Researcher: The target is the DNA-binding transcriptional regulator ModE from Bacillota: MTSNKLHPVLTVRFYNSEKCFGPGLARLLLCVNDLKSLRAAAASMEMAYSKAWRIVKQSEAALGFKLLLRTTGGRHGGGAVLTSEAKTLLEKYSAYVLKLEEDGQKLFEEMFNQ

The starting antibody Fv, numbered sequentially along each chain, is: VH: QVQLQESGPGLVKPSETLSLTCTVSGFDLFKSQLHWVRQAPGKGLEWLGVIHLVIAKRYNTPFTSRLTISVDTSKNQFSLKLSSVTAADTAVYYCARGKRGVLEHWGQGTLVTVSS VL: EIVLTQSPDFQSVTPKEKVTITCRASQSVKKFLHWYQQKPDQSPKLLIKHASTLVSGIPSRFSGSGSGTDFTLTINSLEAEDAATYYCQQNEKSPRTFGQGTKLEIK

Computed backbone of the complex, before any changes:
Amino acid sequence: MTSNKLHPVLTVRFYNSEKCFGPGLARLLLCVNDLKSLRAAAASMEMAYSKAWRIVKQSEAALGFKLLLRTTGGRHGGGAVLTSEAKTLLEKYSAYVLKLEEDGQKLFEEMFNQ
Amino acid sequence: QVQLQESGPGLVKPSETLSLTCTVSGFDLFKSQLHWVRQAPGKGLEWLGVIHLVIAKRYNTPFTSRLTISVDTSKNQFSLKLSSVTAADTAVYYCARGKRGVLEHWGQGTLVTVSS
Amino acid sequence: EIVLTQSPDFQSVTPKEKVTITCRASQSVKKFLHWYQQKPDQSPKLLIKHASTLVSGIPSRFSGSGSGTDFTLTINSLEAEDAATYYCQQNEKSPRTFGQGTKLEIK
């Protein structure tokens, strides 16, 4: 198998003066949306629950809005769902990344591959 | 090893919703573009849409009002729903994994016939 | 949307011959033109990406060339297993579009 030609890999993070949002948090939030639990979402990513909590709270403070809402009776003693703001942020982030990756690959091909 | 496999009913009645599932393995859903493409019998390939990062979607223009693509990360599945189908929607439906704008891996395809 | 027009629609070919298939785009797609092979009753398979880059595992008898609006897929010594329909596809502009296909049959 050909190992691969050189290609770009992009990592997109948003800051306002602190780290607000990036691919790790995006993945965590998508897992919460599926599992309705931050603890379960963190476990699915092999992430310590305390780290997941810290990342979410740090991002909420930096963004100025909540990403999660606690729900009653969630799995493993307290559930969570995404706020409408979190869903909107995820959708915009994903669309932004998709466009950057495609445009970035095209630019890379033009500049680096004949 | 990258694998994709389509599944769903082979027959759908007119005006109903066509629902298909693609089960995937061998790659990270969060790092791939997941596409649906169809091929009417004896015809060429028609791109339907893409989902990226499990949530960002783009649909081909004729389908924007009828098509929904979604992902279930816990099951390694992504799905297509096409509402209000007619005989014109009879086709083989393929799921495909795209990376950096090209469709590198394809499922085997599943035929869906729209008929009374 | 960008229309891709392939030529010919159909060609009956003899093994060992050189076969050339063309794809013309209604506006420039730069080099963001890709070729797929679809054998009877099978799914498409990517052959060439970005006009001329041969995909790993594809036989070297396949090659591609062109940029802008005019592209060519060449099979330099046709084998019987190459009987298939070939599609060009562009992703320079949304939406992605495919050519109508070129069917090769062995004679």

Modeller: All structures and binding effects here are computed predictions, not experimental measurements.

Researcher: The first variant is heavy-chain L53N+A56L, in CDR-H2. L53 rests against the target's helical residues Y93, S94 and V97, and A56 against S94 and A95. What happens?

Modeller: It is expected to be a much weaker binder than the starting design, which remains the reference. No reliable bound structure emerges, so there are no new contacts to inspect, and neither mutation can be singled out.

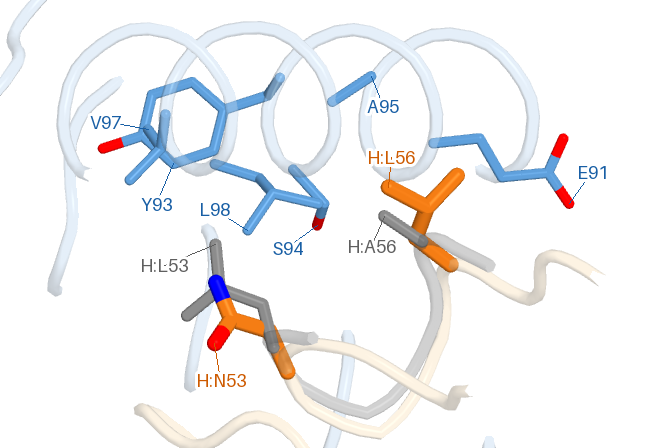
Heavy-chain L53N+A56L near target Y93, S94, A95 and V97, with old side chains gray, new ones orange and target residues blue. These views use one predicted model apiece and draw its polar contacts as dashes; some don't hold up in repeat predictions, and the text doesn't count them.

Researcher: What about light-chain S56M+E92P? S56 in CDR-L2 grazes target T2, while E92 in CDR-L3 holds target K106 through a salt bridge and a backbone hydrogen bond.

Modeller: The pair underperforms badly in silico, and its placement on the target is uncertain. Proline removes the charge and constrains the backbone, which could disturb the hold on K106, but the methionine may also contribute.

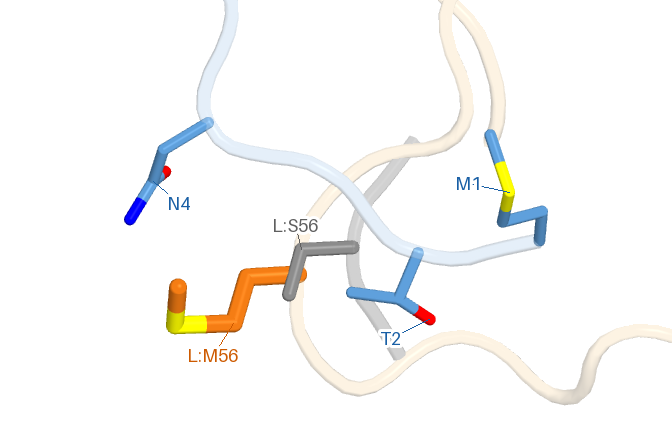
Light-chain S56M near target M1, T2 and N4.

Researcher: Heavy-chain H52 in CDR-H2 contacts target V97 and L98 and hydrogen-bonds to E101. How does H52F fare?

Modeller: Predicted binding is about unchanged. Phenylalanine lies against the same residues without the hydrogen bond. Nearby, heavy-chain V54 gains contact with target L30, while heavy-chain L53 loses target Y93. The gains and losses may cancel.

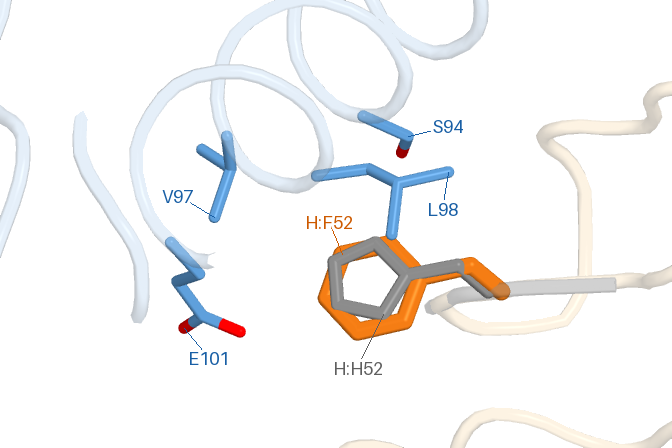
Heavy-chain H52F with target S94, V97, L98 and E101.

Researcher: Light-chain T53 in CDR-L2 only brushes target K5. What does T53N do?

Modeller: It performs on a par with the reference in silico. Asparagine hydrogen-bonds to K5 and touches target M1, but contacts with a possibly mobile chain end may be worth little.

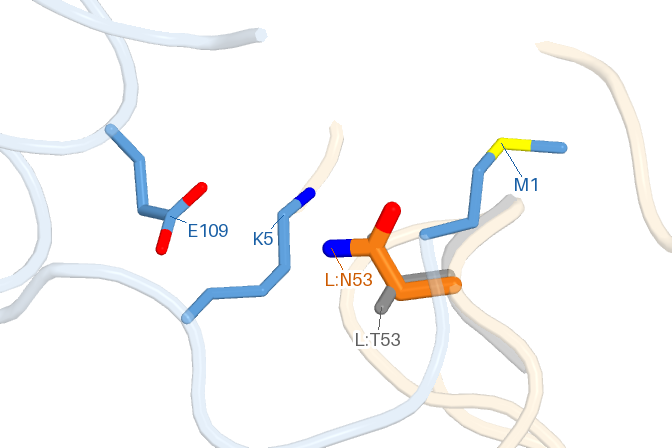
Light-chain T53N with target M1, K5 and E109.

Researcher: And light-chain S56R, replacing the serine that grazes target T2?

Modeller: It is expected to bind about as well as the reference. Arginine merely skims target T2 and N4, so its length and charge apparently find no useful partner.

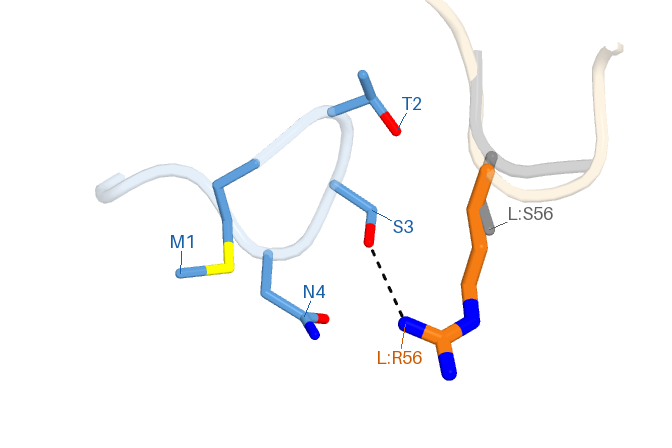
Light-chain S56R beside target M1, T2, S3 and N4.

Researcher: Heavy-chain G101 in CDR-H3 makes marginal contact with target E102. What comes of G101K?

Modeller: It is predicted to impair binding severely, and the complex cannot be modelled with confidence. Although acidic target residues lie nearby, the loop may need glycine's small size or its unusual backbone freedom.

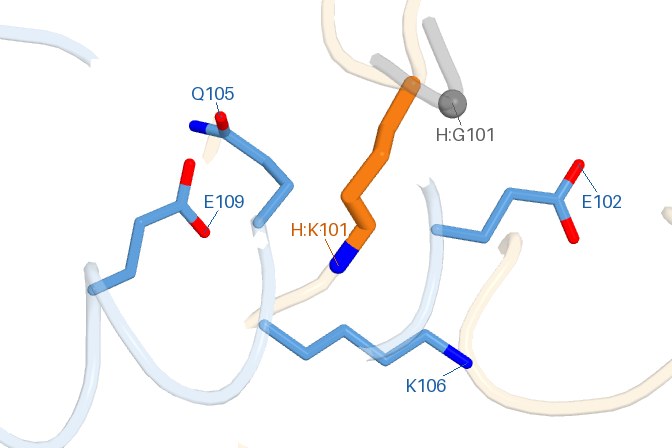
Heavy-chain G101K near target E102, Q105, K106 and E109.

Researcher: Back to heavy-chain L53, which lies against target Y93, S94 and V97. What about L53T?

Modeller: The variant roughly matches the reference in silico. Threonine trades leucine's packing for a hydrogen bond to S94, and heavy-chain H52 loses its bond to target E101. A small polar residue seems tolerable here, so lost leucine packing alone is unlikely to explain L53N+A56L.

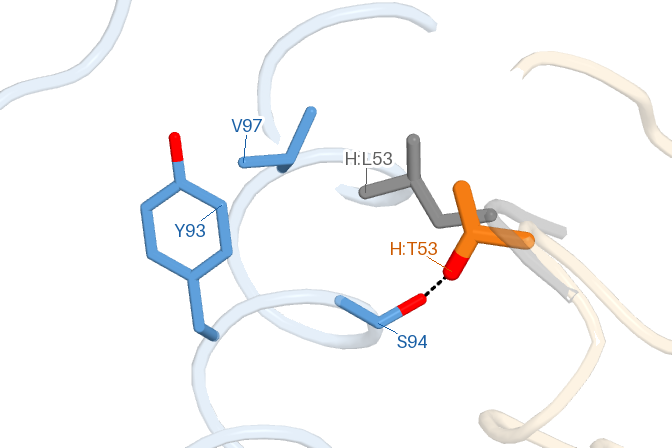
Heavy-chain L53T with target Y93, S94 and V97.

Researcher: And heavy-chain L53M, at that same patch?

Modeller: It is predicted to improve binding and becomes the reference. Methionine keeps the contacts with target Y93, S94 and V97. Heavy-chain F30 now reaches target C31, heavy-chain V54 meets target L30, and heavy-chain H52 switches its hydrogen bonding from target E101 to S94. The flexible, unbranched side chain may let neighbouring residues settle against the helices.

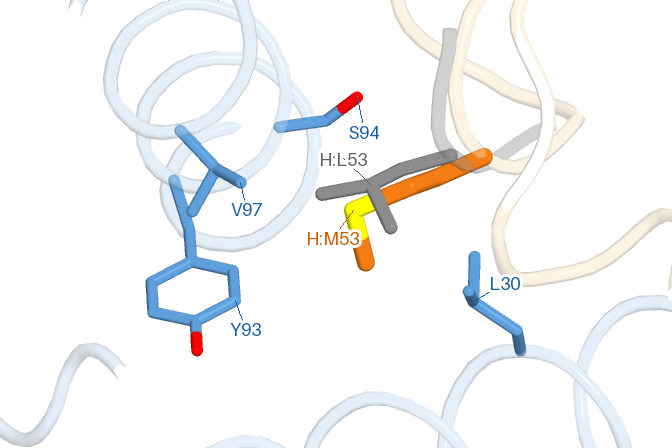
Heavy-chain L53M with target L30, Y93, S94 and V97.

Researcher: On that reference, take heavy-chain Q33K + light-chain F32W. Q33 in CDR-H1 touches target L98, and F32 in CDR-L1 covers target K106, E109 and E110.

Modeller: This variant is expected to be a weaker binder. Both new residues retain those contacts, and the lysine adds a salt bridge to target E101. However, the hydrogen bonds from heavy-chain H52 to target S94 and from light-chain T53 to target K5 disappear, as does the salt bridge from light-chain K30 to target E110. Accommodating the pair may cost more than the new bridge provides.

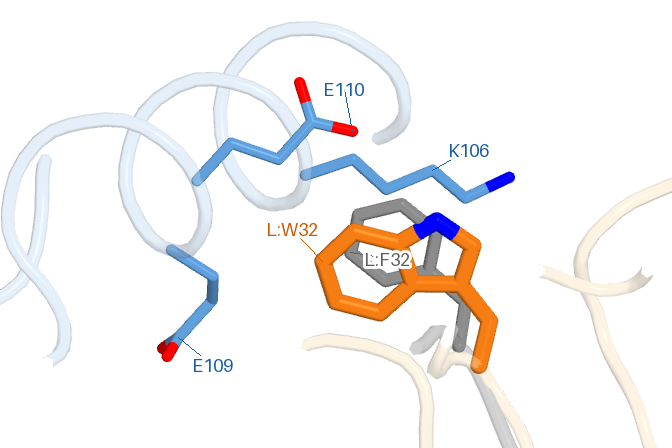
Light-chain F32W with target K106, E109 and E110.

Researcher: Next is heavy-chain D28Y+R58W. D28 in CDR-H1 forms a salt bridge with target R27, while R58 in CDR-H2 has no consistent target partner.

Modeller: It underperforms in silico. Tyrosine lies along R27 and hydrogen-bonds to it, and tryptophan reaches target A95 and L98. These added contacts do not explain the decline. Losing the salt bridge or fitting in the bulky rings might be responsible.

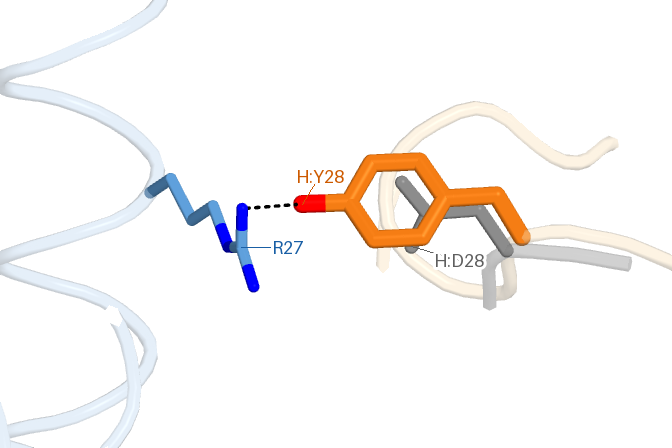
Heavy-chain D28Y beside target R27.

Researcher: What about light-chain H50K+E92S? H50 in CDR-L2 contacts target Q105 and hydrogen-bonds to E109, and E92 has its salt bridge and backbone bond to target K106.

Modeller: Together they are predicted to impair binding greatly. Lysine forms a salt bridge with E109 but leaves Q105, while serine keeps only the backbone bond to K106. Light-chain K31 also loses its bond to the backbone of target E109, and light-chain F32 loses target E110. The light chain's hold on this helix seems to loosen, through either mutation or both.

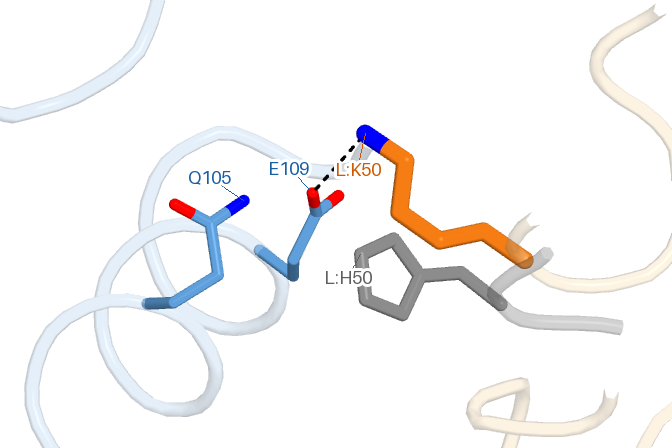
Light-chain H50K with target Q105 and E109.

Researcher: Heavy-chain D28S+F30Y changes the aspartate paired with target R27 and the CDR-H1 ring resting on target R27, L30 and C31. What is the result?

Modeller: Expected binding stays about level. Serine hardly reaches R27, while tyrosine keeps the ring contacts and adds a hydrogen bond to target D34. That bond may offset the lost salt bridge, or neither may matter much.

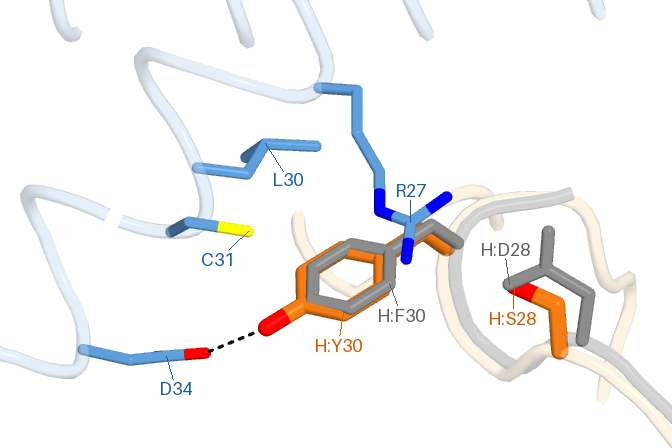
Heavy-chain D28S+F30Y with target R27, L30, C31 and D34.

Researcher: Now heavy-chain H52T+M53T. H52 hydrogen-bonds to target S94 and touches V97 and L98, and M53 sits against target Y93, S94 and V97.

Modeller: It underperforms by a wide margin in silico. T52 retains only target L98, and T53 just grazes target L30. Heavy-chain Q33 gains a hydrogen bond to target E102, but heavy-chain F30 loses target C31. Threonine was tolerated in place of L53, so shrinking both neighbours at once may leave too little against the helix.

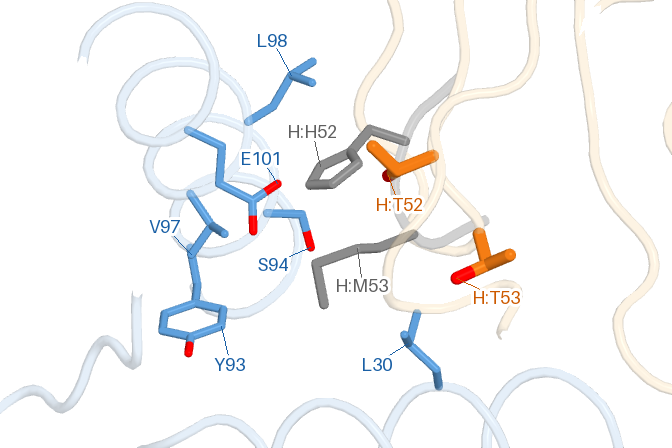
Heavy-chain H52T+M53T with target L30, Y93, S94, V97 and L98.

Researcher: Light-chain L54 in CDR-L2 lightly brushes target M1 and T2. How does L54R compare?

Modeller: It is predicted to leave binding essentially unchanged. Arginine makes no lasting target contact, which fits a position at the edge of the interface.

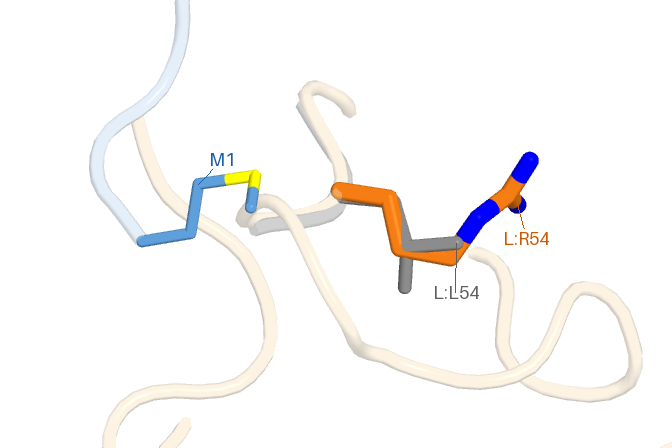
Light-chain L54R near target M1.

Researcher: And heavy-chain K31E+H52D? K31 in CDR-H1 skims target R27, while H52 engages target S94, V97 and L98.

Modeller: That variant is expected to be a far weaker binder, and it yields no dependable bound arrangement. Aspartate would remove a ring and put negative charge near target E101, a plausible penalty, though its effect cannot be separated from that of K31E.

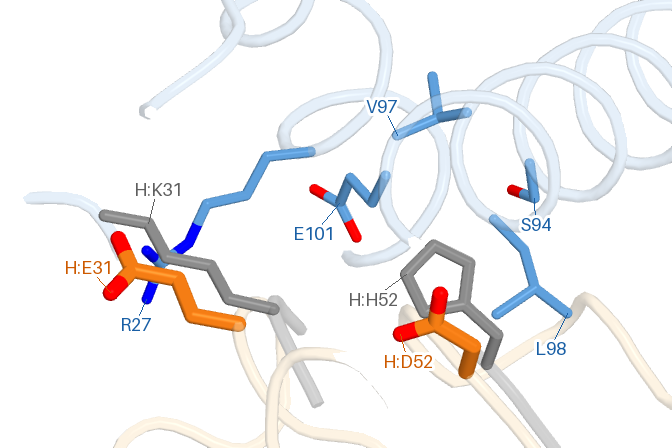
Heavy-chain K31E+H52D near target R27, S94, V97, L98 and E101.

Researcher: Heavy-chain H52F+V54W replaces that same histidine and the CDR-H2 valine touching target L30. What happens?

Modeller: It outperforms the reference in silico, and both mutations are carried forward. F52 lies against target V97, L98 and E101, while W54 spans target R27, L30 and C31. Heavy-chain I55 gains target S94, although heavy-chain F30 and A56 lose target C31 and A95, respectively. H52F alone was neutral, which hints that tryptophan's broad surface helps. That comparison came before L53M, however, so the mutations may depend on each other.

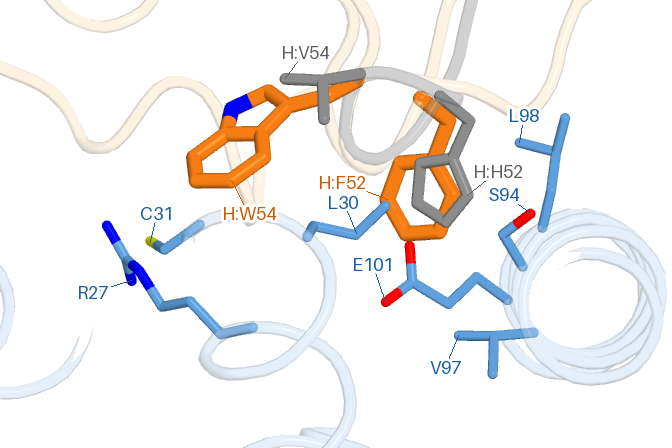
Heavy-chain H52F+V54W with target R27, L30, C31, V97, L98 and E101.

Researcher: What about heavy-chain L29M+G98T? Neither L29 in CDR-H1 nor G98 in CDR-H3 is in regular contact with the target.

Modeller: The pair is predicted to improve binding, and this variant becomes the reference. The new residues do not engage the target steadily either, but heavy-chain Q33 gains a hydrogen bond to target E101. An indirect effect on loop shape is possible, though the contacts do not establish the cause.

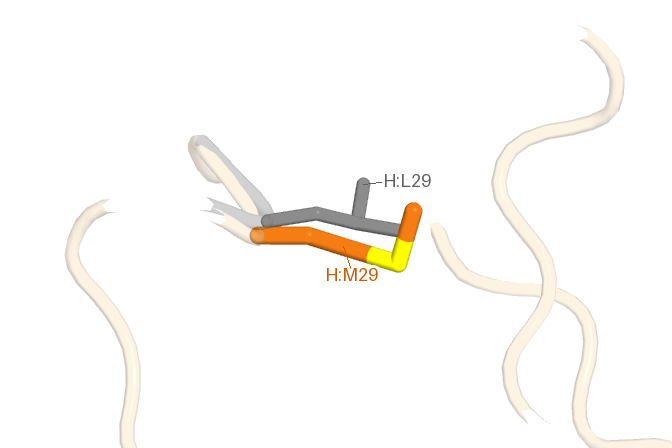
Heavy-chain L29M, with no target residue close enough to be drawn.

Researcher: Heavy-chain F30 now leans only on target R27. What does F30V do?

Modeller: It is predicted to impair binding sharply. Valine has no persistent target contact. Heavy-chain Q33 also loses its bond to target E101, and heavy-chain M53 and W54 lose target V97 and C31, respectively. The ring probably supports the surrounding loops, consistent with tyrosine being tolerated in D28S+F30Y.

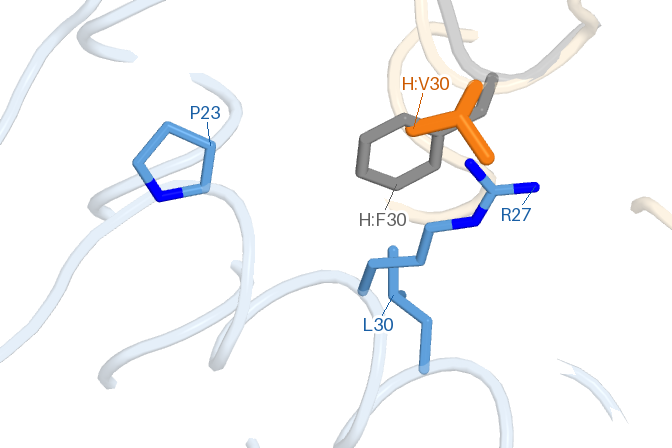
Heavy-chain F30V with target P23, R27 and L30.

Researcher: Which design comes out best overall?

Modeller: The one carrying heavy-chain L29M+H52F+L53M+V54W+G98T, with the light chain unchanged. It is expected to be a much stronger binder than the starting design, and its interface is modelled with confidence. Its sequence is: VH: QVQLQESGPGLVKPSETLSLTCTVSGFDMFKSQLHWVRQAPGKGLEWLGVIFMWIAKRYNTPFTSRLTISVDTSKNQFSLKLSSVTAADTAVYYCARTKRGVLEHWGQGTLVTVSS VL: EIVLTQSPDFQSVTPKEKVTITCRASQSVKKFLHWYQQKPDQSPKLLIKHASTLVSGIPSRFSGSGSGTDFTLTINSLEAEDAATYYCQQNEKSPRTFGQGTKLEIK

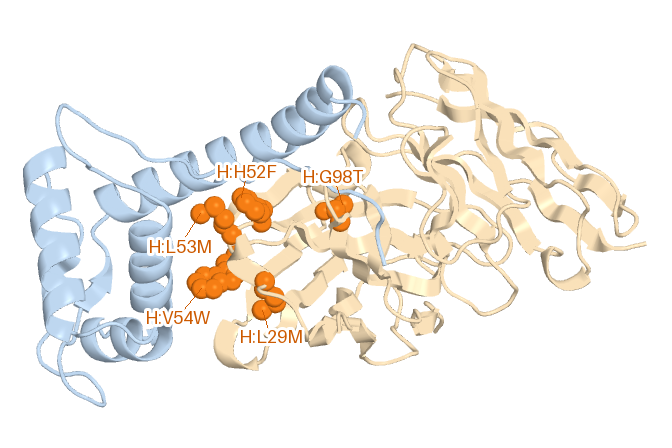
The whole final complex, with the target pale blue, the binder pale orange and the side chains that differ from the start as orange spheres.

Researcher: What does this target want from a binder?

Modeller: The predictions favor large hydrophobic side chains in CDR-H2, laid across the target's helices. Heavy-chain F52 and M53 cover target Y93, S94, V97 and L98, while heavy-chain W54 and I55 extend over target R27, L30, C31 and L90. They also favor an aromatic ring at heavy-chain position 30, glycine at 101, and M29 with T98 as a pair.

Polar partners surround that patch in the model. Heavy-chain D28 and R58 form salt bridges with target R27 and E102, and heavy-chain Q33 and T73 hydrogen-bond to target E101 and D34. Light-chain K30, K31 and H50 meet the acidic target residues E109 and E110, with light-chain F32 lying alongside, and the backbone of light-chain N91 and E92 holds target K106.

The predictions argue against valine at heavy-chain 30, lysine at heavy-chain 101, and shortening heavy-chain 52 and 53 together. Replacing light-chain E92 or making heavy-chain 52 acidic also calls for caution, though that evidence comes only from paired mutations. Single mutations facing the target's N-terminus make little difference, and an added salt bridge brings no predicted benefit in the variants that lose neighbouring contacts.